Antibody replacements against a Falsirhodobacter DUF982 protein

The target was a DUF982 domain-containing protein from Falsirhodobacter: MSAWIKPIVFDHGPAGTAVSYESTDDALAALNGDWPTRSGRDYLSAKSMCEAAVKGRECHSRARDAFLFAAEEVGLFPRF

The starting antibody Fv, numbered sequentially along each chain, was: VH: EVQLVESGGGLVQPGGSLRLSCAASGFTFSSYPMTWVRQAPGKGLEWVSVINNNGQTFYADSVKGRFTISRHNSKNTLFLQMNSLRAEDTAVYYCARVESYMRMGVWGQGTTVTVSS VL: DIQMTQSPSSLSASVGDRVTITCRASQSIYDRLNWYQQKPGKAPKLLIFAADDLDTGAPSRFSGSGSGTDFTLTISSLQPEDFATYYCQQTYDFTQLTFGQGTKLEIK

Computed backbone of the complex, before any changes:
Amino acid sequence: MSAWIKPIVFDHGPAGTAVSYESTDDALAALNGDWPTRSGRDYLSAKSMCEAAVKGRECHSRARDAFLFAAEEVGLFPRF
Amino acid sequence: EVQLVESGGGLVQPGGSLRLSCAASGFTFSSYPMTWVRQAPGKGLEWVSVINNNGQTFYADSVKGRFTISRHNSKNTLFLQMNSLRAEDTAVYYCARVESYMRMGVWGQGTTVTVSS
Amino acid sequence: DIQMTQSPSSLSASVGDRVTITCRASQSIYDRLNWYQQKPGKAPKLLIFAADDLDTGAPSRFSGSGSGTDFTLTISSLQPEDFATYYCQQTYDFTQLTFGQGTKLEIK
């Protein structure tokens, strides 16, 4: 499991609660779960990048950026 | 139809304060980040501030500490409180709705702020 | 902050010409780049988002391309109503949504 140095936090949990993403595995679980789209270009790129990073074929920081882009695509904006 | 209408611009002396409002209609206001962008006479666009739909705020360095962006979601209104105004703050101020891909897809017509002695 | 530099600062062209405007970022911004058109006395209007996606309100003669640091807005056949100033905007760092300085397009 490859932890990110800087977690990503969104307020999209039950009743608007904070959900923290601390690794590429966390991001991939979200993308495979109840994500708002299955066909967005940034969604598809994030799935591919996160899968590649978990397999050691891509760096985790690029996977993290791709996850942020997928969130931006669906109007989710992180805490900083 | 989606509409944004700015108000509250005017003439103010340096060091003064002014509060801009942006009234939104035709969409679920609370679902979108909102932003202010300004344009000095004869100059380009300058991003000023953004407020997320979760209330988190960011500011350009040129206004940080002097301007405060806020929103009142139940009244469909965006605000910009401008304090310690300077001559270089003279501009047309636009509000805009931020959409996916951080695009500014809907703009108001702007309100003019003049900071002059 | 990410600096956005547009070229040229201004240009003149004739109706029917192919026009190219460029925008360069001081660091890689991937495809996080939008283009806006502004006519005198009017609010800006979105043309292109995510480097190459045409907004539904924009004419099909407009196209965008590029990724990383170098981006291009192209007008395939210039029309009289395309007289305007064009701005690029980076959205990679959404805590500082900086614009380019603008390119003024004049029609001969």
């Amino acid at each position: 499991m490859s932890a990110w140095i800087k977690p990503i936090v969104f307020d999209h949990g039950p009743a608007g609660t904070a959900v923290s993403y601390e690794s590429t595995d966390d991001a991939l679980a979200a993308l495979n779960g109840d994500w708002p789209t299955r066909s967005g270009r940034d969604y598809l790129s994030a799935k591919s990048m996160c899968e590649a990073a978990v397999k050691g074929r891509e760096c985790h920081s690029r996977a993290r950026d791709a996850f942020l882009f997928a969130a931006e695509e669906v109007g989710l904006f992180p805490r900083f | 139809e989606v509409q944004l209408v700015e108000s509250g611009g005017g003439l103010v002396q340096p060091g003064g304060s002014l509060r801009l409002s942006c009234a939104a209609s035709g969409f679920t206001f609370s679902s979108y980040p909102m932003t202010w962008v300004r344009q000095a006479p004869g100059k380009g666009l300058e991003w000023v501030s953004v407020i997320n739909n979760n209330g988190q705020t960011f500011y350009a360095d040129s206004v940080k500490g002097r301007f405060t962006i806020s929103r009142h979601n139940s009244k469909n209104t965006l605000f910009l409180q401008m304090n310690s105004l300077r001559a270089e703050d003279t501009a047309v101020y636009y509000c805009a709705r931020v959409e996916s891909y951080m695009r500014m897809g809907v703009w108001g017509q702007g309100t003019t702020v003049t900071v002059s002695s | 902050d990410i600096q956005m530099t547009q070229s040229p600062s201004s240009l003149s062209a004739s109706v029917g010409d192919r026009v190219t405007i460029t925008c360069r970022a001081s660091q890689s911004i991937y495809d996080r780049l939008n283009w806006y058109q502004q006519k005198p006395g009017k609010a800006p209007k979105l043309l292109i988002f995510a480097a190459d996606d045409l907004d539904t309100g924009a004419p099909s003669r407009f196209s965008g391309s590029g990724s990383g640091t170098d981006f291009t807005l192209t007008i395939s056949s210039l029309q009289p109503e395309d007289f305007a100033t064009y701005y690029c905007q980076q959205t990679y760092d959404f805590t500082q949504l900086t614009f380019g300085q603008g390119t003024k397009l004049e029609i001969k």

All structures and binding effects described here were computed predictions rather than measurements.

The first variant carried heavy-chain N54K in CDR-H2, and its interface with the target was predicted to be less stable. Asn54 had formed a hydrogen bond with target Asp11. Lysine might seem a natural partner for aspartate, but this variant could not be placed reliably on the target; perhaps the longer side chain fitted poorly. The starting design remained the incumbent, the best design so far.

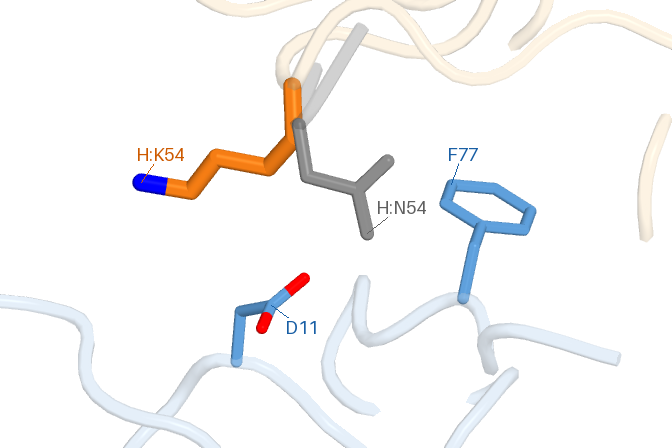
Heavy-chain N54K is shown with the old side chain in gray, the new one in orange, and target Asp11 and Phe77 in blue. Each close-up shows one of several predicted models, with close polar atoms joined by dashes; the description keeps to bonds found in a majority of the models.

The sequence containing light-chain T95L in CDR-L3 was predicted to bind more tightly. Both threonine and leucine lay against target Phe80, and heavy-chain Asn52 now touched that ring too. A larger, wholly nonpolar side chain probably suited the aromatic surface better than one bearing a hydroxyl. This variant became the incumbent.

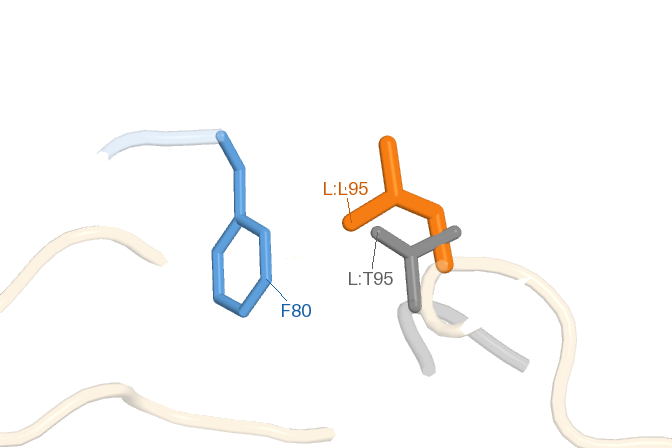
Light-chain T95L is shown with target Phe80.

For light-chain D31N in CDR-L1, the direction of predicted binding was sharply downward. Asp31 had formed a salt bridge with target Arg41 while sitting near the like charge of target Asp42. Asparagine kept the shape but removed the charge, and no dependable binding arrangement emerged. The attraction to Arg41 apparently outweighed any repulsion from Asp42, and Asp31 stayed.

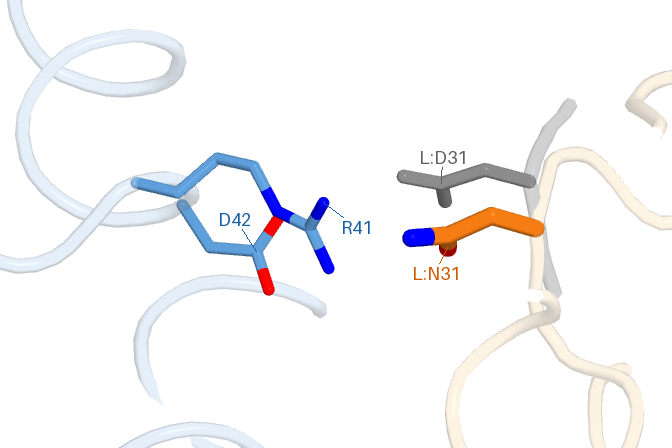
Light-chain D31N is shown with target Arg41 and Asp42.

After light-chain L95D in CDR-L3, the modelled interface was far less stable. Leu95 had rested against target Phe80, whereas the aspartate variant had no well-defined position on the target. A carboxylate is costly to strip of water beside a nonpolar ring, which would fit the earlier preference for leucine over threonine. Leu95 was retained.

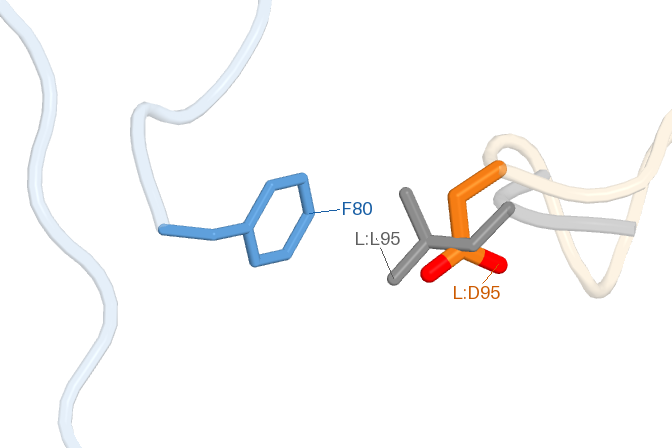
Light-chain L95D is shown with target Phe80.

With heavy-chain P33K in CDR-H1, the antibody was expected to bind more tightly. Pro33 had touched target Phe77; lysine kept that contact and added a salt bridge to target Glu72, a pairing suited to its hydrocarbon stem and charged tip. The antibody also shifted. Heavy-chain Val50 and Asn52 came against Phe77, and heavy-chain Gln56 hydrogen-bonded to its backbone. In exchange, heavy-chain Asn52, Asn54 and Gln56 parted from target Phe80, Asp11 and Arg79, respectively. The gain may therefore have reflected the rearrangement as well as the salt bridge. This variant became the incumbent.

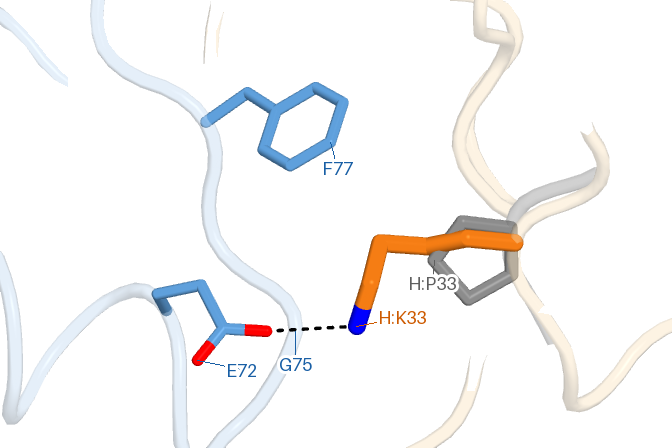
Heavy-chain P33K is shown with target Glu72, Gly75 and Phe77, with the old binder laid onto the new pose.

Light-chain L97T in CDR-L3 moved predicted binding downward. Neither leucine nor the smaller, more polar threonine made lasting contact with the target, so the contacts did not explain the result. An effect on the antibody's own packing was one possibility. The incumbent kept Leu97.

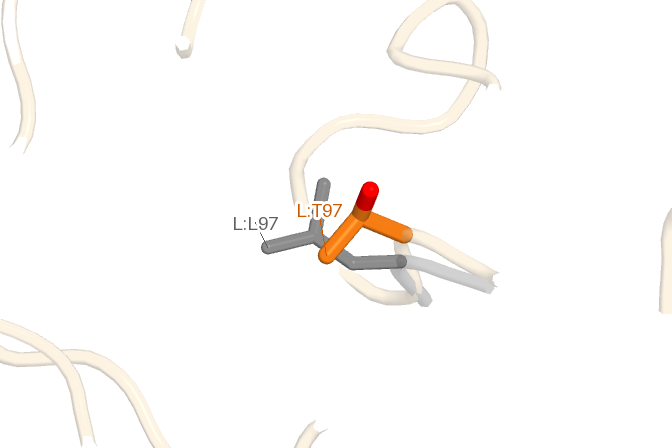
Light-chain L97T is shown with no target residue near enough to draw.

The interface after light-chain D53N in CDR-L2 was predicted to be about as stable as before. Asp53 had formed a salt bridge with target Arg41, which asparagine only grazed. The same replacement had been very costly at light-chain position 31, suggesting that salt bridges to a single arginine can differ greatly in worth. The incumbent was unchanged.

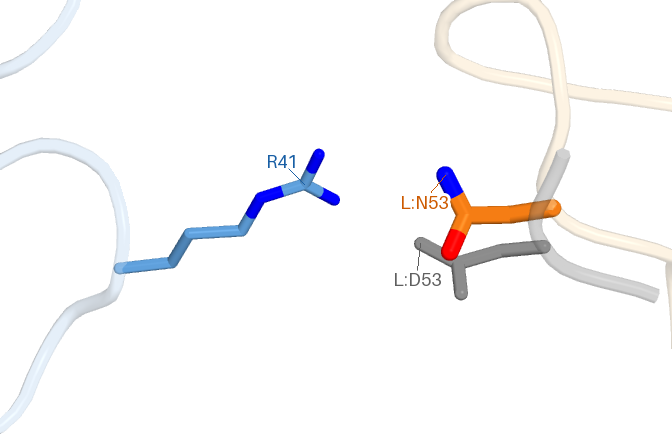
Light-chain D53N is shown with target Arg41.

The sequence containing heavy-chain Y101V in CDR-H3 bound more tightly in the prediction. In the incumbent, Tyr101 had leaned on target Arg41 and hydrogen-bonded to it. Val101 instead made a backbone hydrogen bond with target Glu72. Heavy-chain Ser100 gained contact with target Glu73, and light-chain Tyr30 with target Arg62, although light-chain Arg32 came near the like charge of Arg41. The smaller side chain may have let the loop settle against the target helix. This variant became the incumbent.

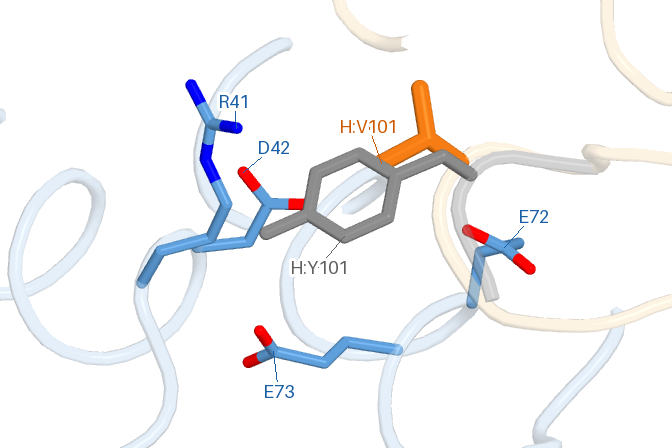
Heavy-chain Y101V is shown with target Arg41, Asp42, Glu72 and Glu73.

For light-chain R32T in CDR-L1, computed binding went steeply downward. Although close to target Arg41, Arg32 had formed a salt bridge with target Asp42 and lain against target Phe69. The threonine variant could not be positioned with confidence. A short, neutral side chain presumably gave up both interactions, a loss that relief of charge repulsion could not repay. Arg32 stayed.

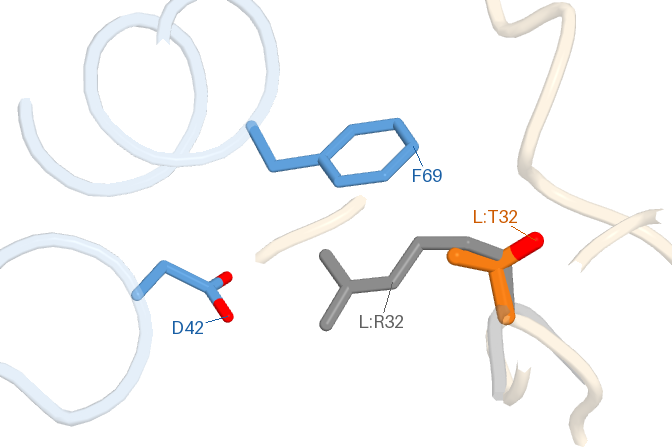
Light-chain R32T is shown with target Asp42 and Phe69, with the variant laid onto the earlier design's pose.

Light-chain D31F in CDR-L1 left the predicted interface far less stable. Phenylalanine could not reproduce the salt bridge from Asp31 to target Arg41, and no reliable complex emerged. As with asparagine, the missing negative charge was a likely cause, here perhaps compounded by nonpolar bulk in a charged patch. The replacement was dropped.

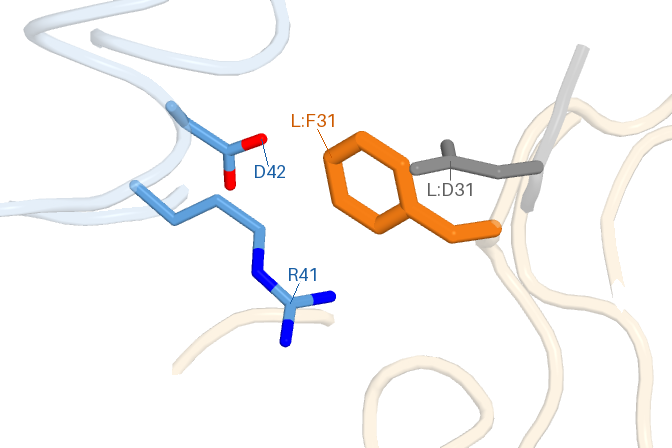
Light-chain D31F is shown with target Arg41 and Asp42.

The sequence containing light-chain D31Y, at the same position, was predicted to bind far more loosely. Tyrosine touched target Arg41 and Ser45 and hydrogen-bonded to target Asp42. Heavy-chain Lys33 gained packing against target Glu72, while light-chain Tyr30 reached target Met49 and moved its hydrogen bond from target Asp65 to Arg62. However, the Asp31 salt bridge was gone, as were the links from heavy-chain Ser100 and Val101 to target Glu73 and Glu72. The new contacts apparently did not compensate, and Asp31 was kept.

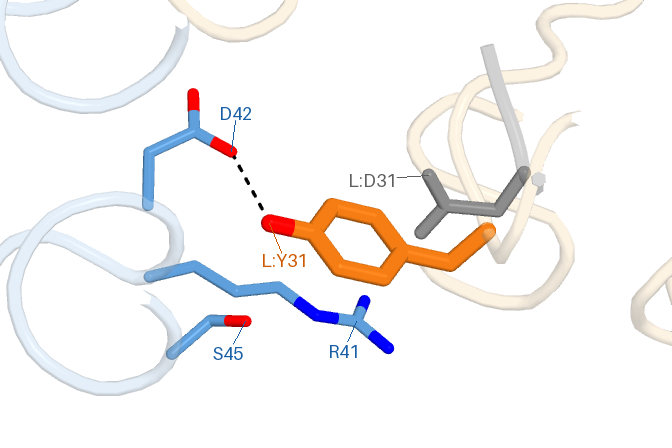
Light-chain D31Y is shown with target Arg41, Asp42 and Ser45.

Heavy-chain M102I in CDR-H3 sent predicted binding sharply downward. Isoleucine touched target Glu72 and Phe77 just as methionine had, but heavy-chain Lys33 lost its salt bridge to Glu72, and heavy-chain Val50 and Asn52 left Phe77. Light-chain Asp52 gained a salt bridge to target Arg41 and light-chain Phe94 met target Phe80, while light-chain Asp31 approached the like charge of target Asp42. Branching near the backbone may have disturbed a fit that flexible methionine allowed. Met102 remained.

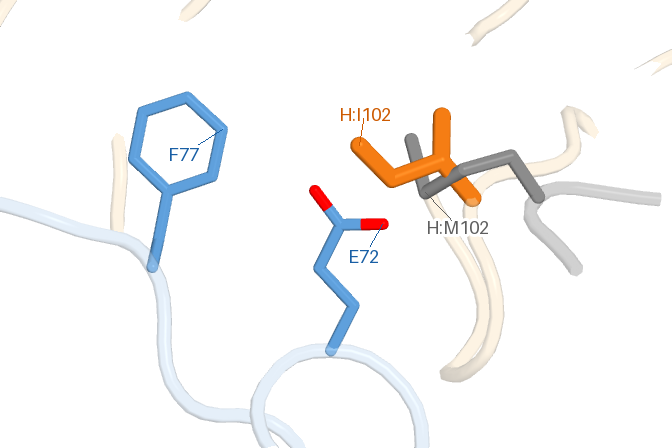
Heavy-chain M102I is shown with target Glu72 and Phe77.

After heavy-chain G105D in CDR-H3, the interface was predicted to be more stable. Neither residue touched the target consistently, so direct contacts offered no explanation. Aspartate might have restricted the loop's flexibility or changed its local electrostatics, but both ideas were conjecture. This variant became the incumbent.

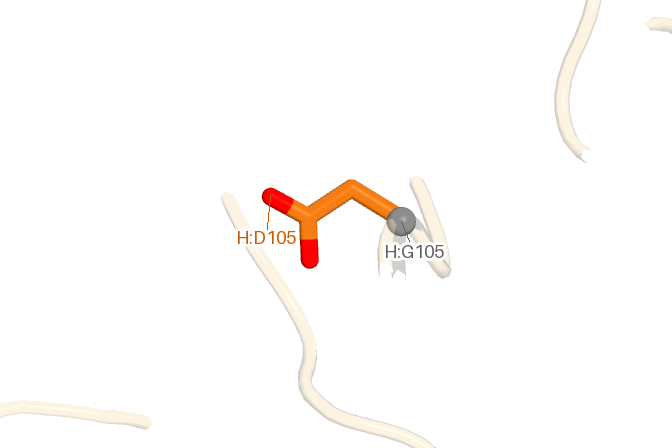
Heavy-chain G105D is shown with no target residue near enough to draw.

With light-chain Y92L in CDR-L3, the antibody was expected to bind much more loosely. Tyr92 had rested against target Asp65 and Phe69 and hydrogen-bonded to Asp65. Leucine kept only the Phe69 contact. Heavy-chain Lys33 and Asn52 also lost hydrogen bonds to the backbone of target Glu72 and Gly75, and light-chain Phe94 left Phe69. Nonpolar contact alone seemed insufficient here, and Tyr92 stayed.

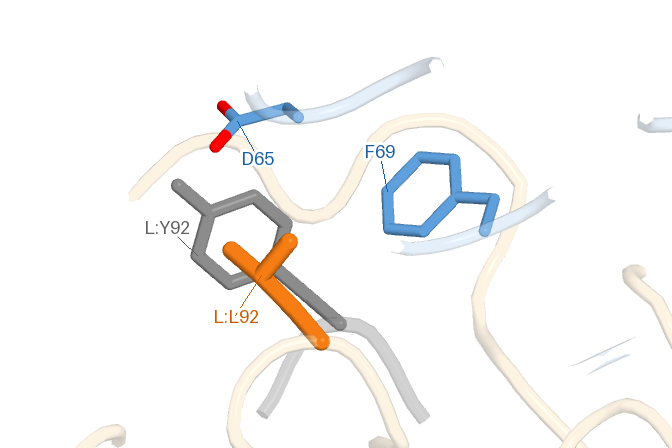
Light-chain Y92L is shown with target Asp65 and Phe69.

For light-chain Y92R, predicted binding showed essentially no movement. Arginine kept the contact with target Phe69 and replaced the hydrogen bond to target Asp65 with a salt bridge. Set beside the leucine result, this suggested that the position needed both a surface for Phe69 and a polar partner for Asp65, with the aromatic ring itself optional. The incumbent kept its tyrosine.

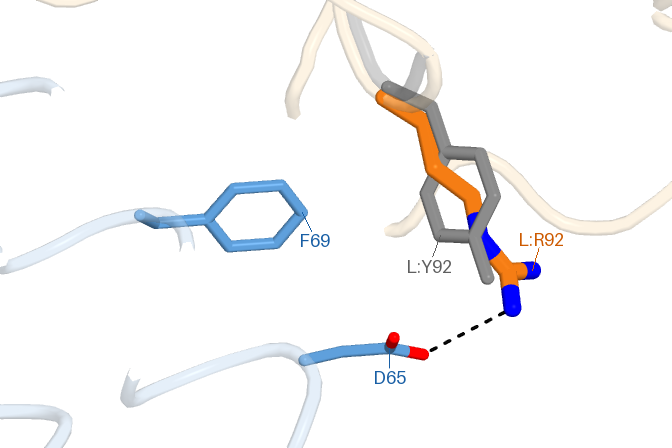
Light-chain Y92R is shown with target Asp65 and Phe69.

The modelled interface after light-chain Y30K in CDR-L1 was far less stable. Tyr30 had spanned target Arg62, Asp65 and Phe69, with a hydrogen bond to Asp65. Lysine merely brushed target Ser45, and light-chain Tyr92 lost its packing against Asp65. Lysine probably lacked the broad face this site favored, and its charge may have been unwelcome near Arg62. Tyr30 was retained.

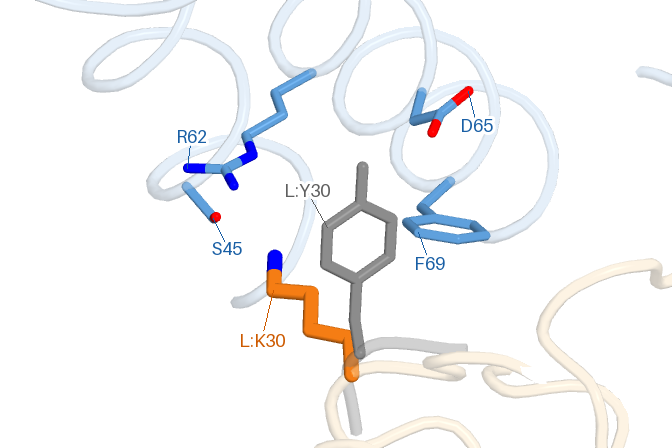
Light-chain Y30K is shown with target Ser45, Arg62, Asp65 and Phe69.

The sequence containing light-chain R32I in CDR-L1 was predicted to bind far more loosely. Arg32 had paired with target Asp42 and touched target Phe69, whereas the variant's placement was uncertain. Isoleucine offered nonpolar surface but, like threonine, lacked arginine's reach and charge, which likely accounted for both results. The incumbent stood.

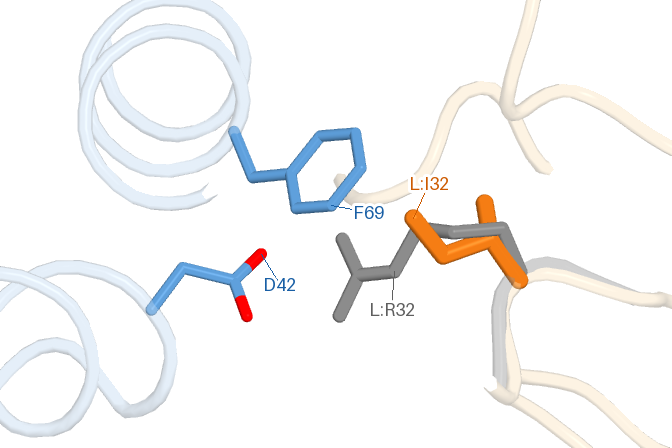
Light-chain R32I is shown with target Asp42 and Phe69, with the variant laid onto the earlier design's pose.

The best design overall combined heavy-chain P33K, Y101V and G105D with light-chain T95L. Its interface was modelled with confidence, and its predicted binding was far better than that of the start.

Its sequence was: VH: EVQLVESGGGLVQPGGSLRLSCAASGFTFSSYKMTWVRQAPGKGLEWVSVINNNGQTFYADSVKGRFTISRHNSKNTLFLQMNSLRAEDTAVYYCARVESVMRMDVWGQGTTVTVSS VL: DIQMTQSPSSLSASVGDRVTITCRASQSIYDRLNWYQQKPGKAPKLLIFAADDLDTGAPSRFSGSGSGTDFTLTISSLQPEDFATYYCQQTYDFLQLTFGQGTKLEIK

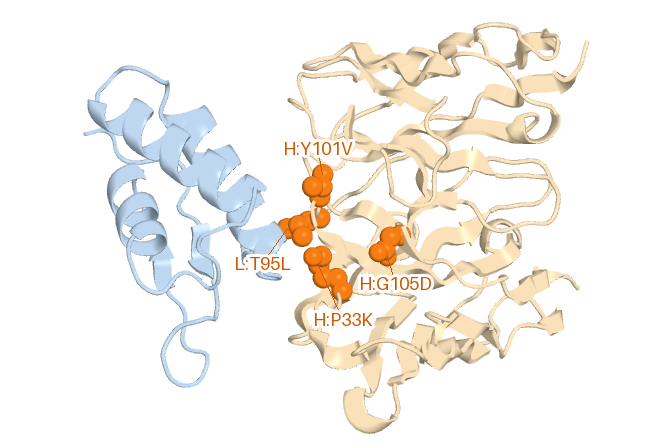
The whole final complex is shown with the target in pale blue, the binder in pale orange, and side chains that differ from the start as orange spheres.

Taken together, the predictions favored a binder that surrounded the target's Phe77 loop with nonpolar surface. Heavy-chain Val50, Phe58 and Met102 and light-chain Phe94 and Leu95 supplied it, while heavy-chain Asn52 and Gln56 hydrogen-bonded to the loop's backbone. Beside target Glu72, the preferred heavy-chain residues were a long, positive lysine at 33, a compact valine at 101 and an unbranched methionine at 102.

Along the target's helices, the predictions favored a light chain with a negative charge at 31 for target Arg41, a long positive side chain at 32 for target Asp42 and Phe69, and tyrosine at 30 across target Arg62, Asp65 and Phe69. At light-chain 92, either tyrosine or arginine could engage both Asp65 and Phe69, while the charge at light-chain 53 appeared dispensable. Away from direct contact, heavy-chain Asp105 and light-chain Leu97 were preferred for unclear reasons.

The changes to avoid, on these predictions, were removing the charge at light-chain 31 or 32, placing aspartate at light-chain 95, leaving light-chain 92 purely nonpolar, introducing isoleucine at heavy-chain 102, and putting lysine at light-chain 30 or heavy-chain 54.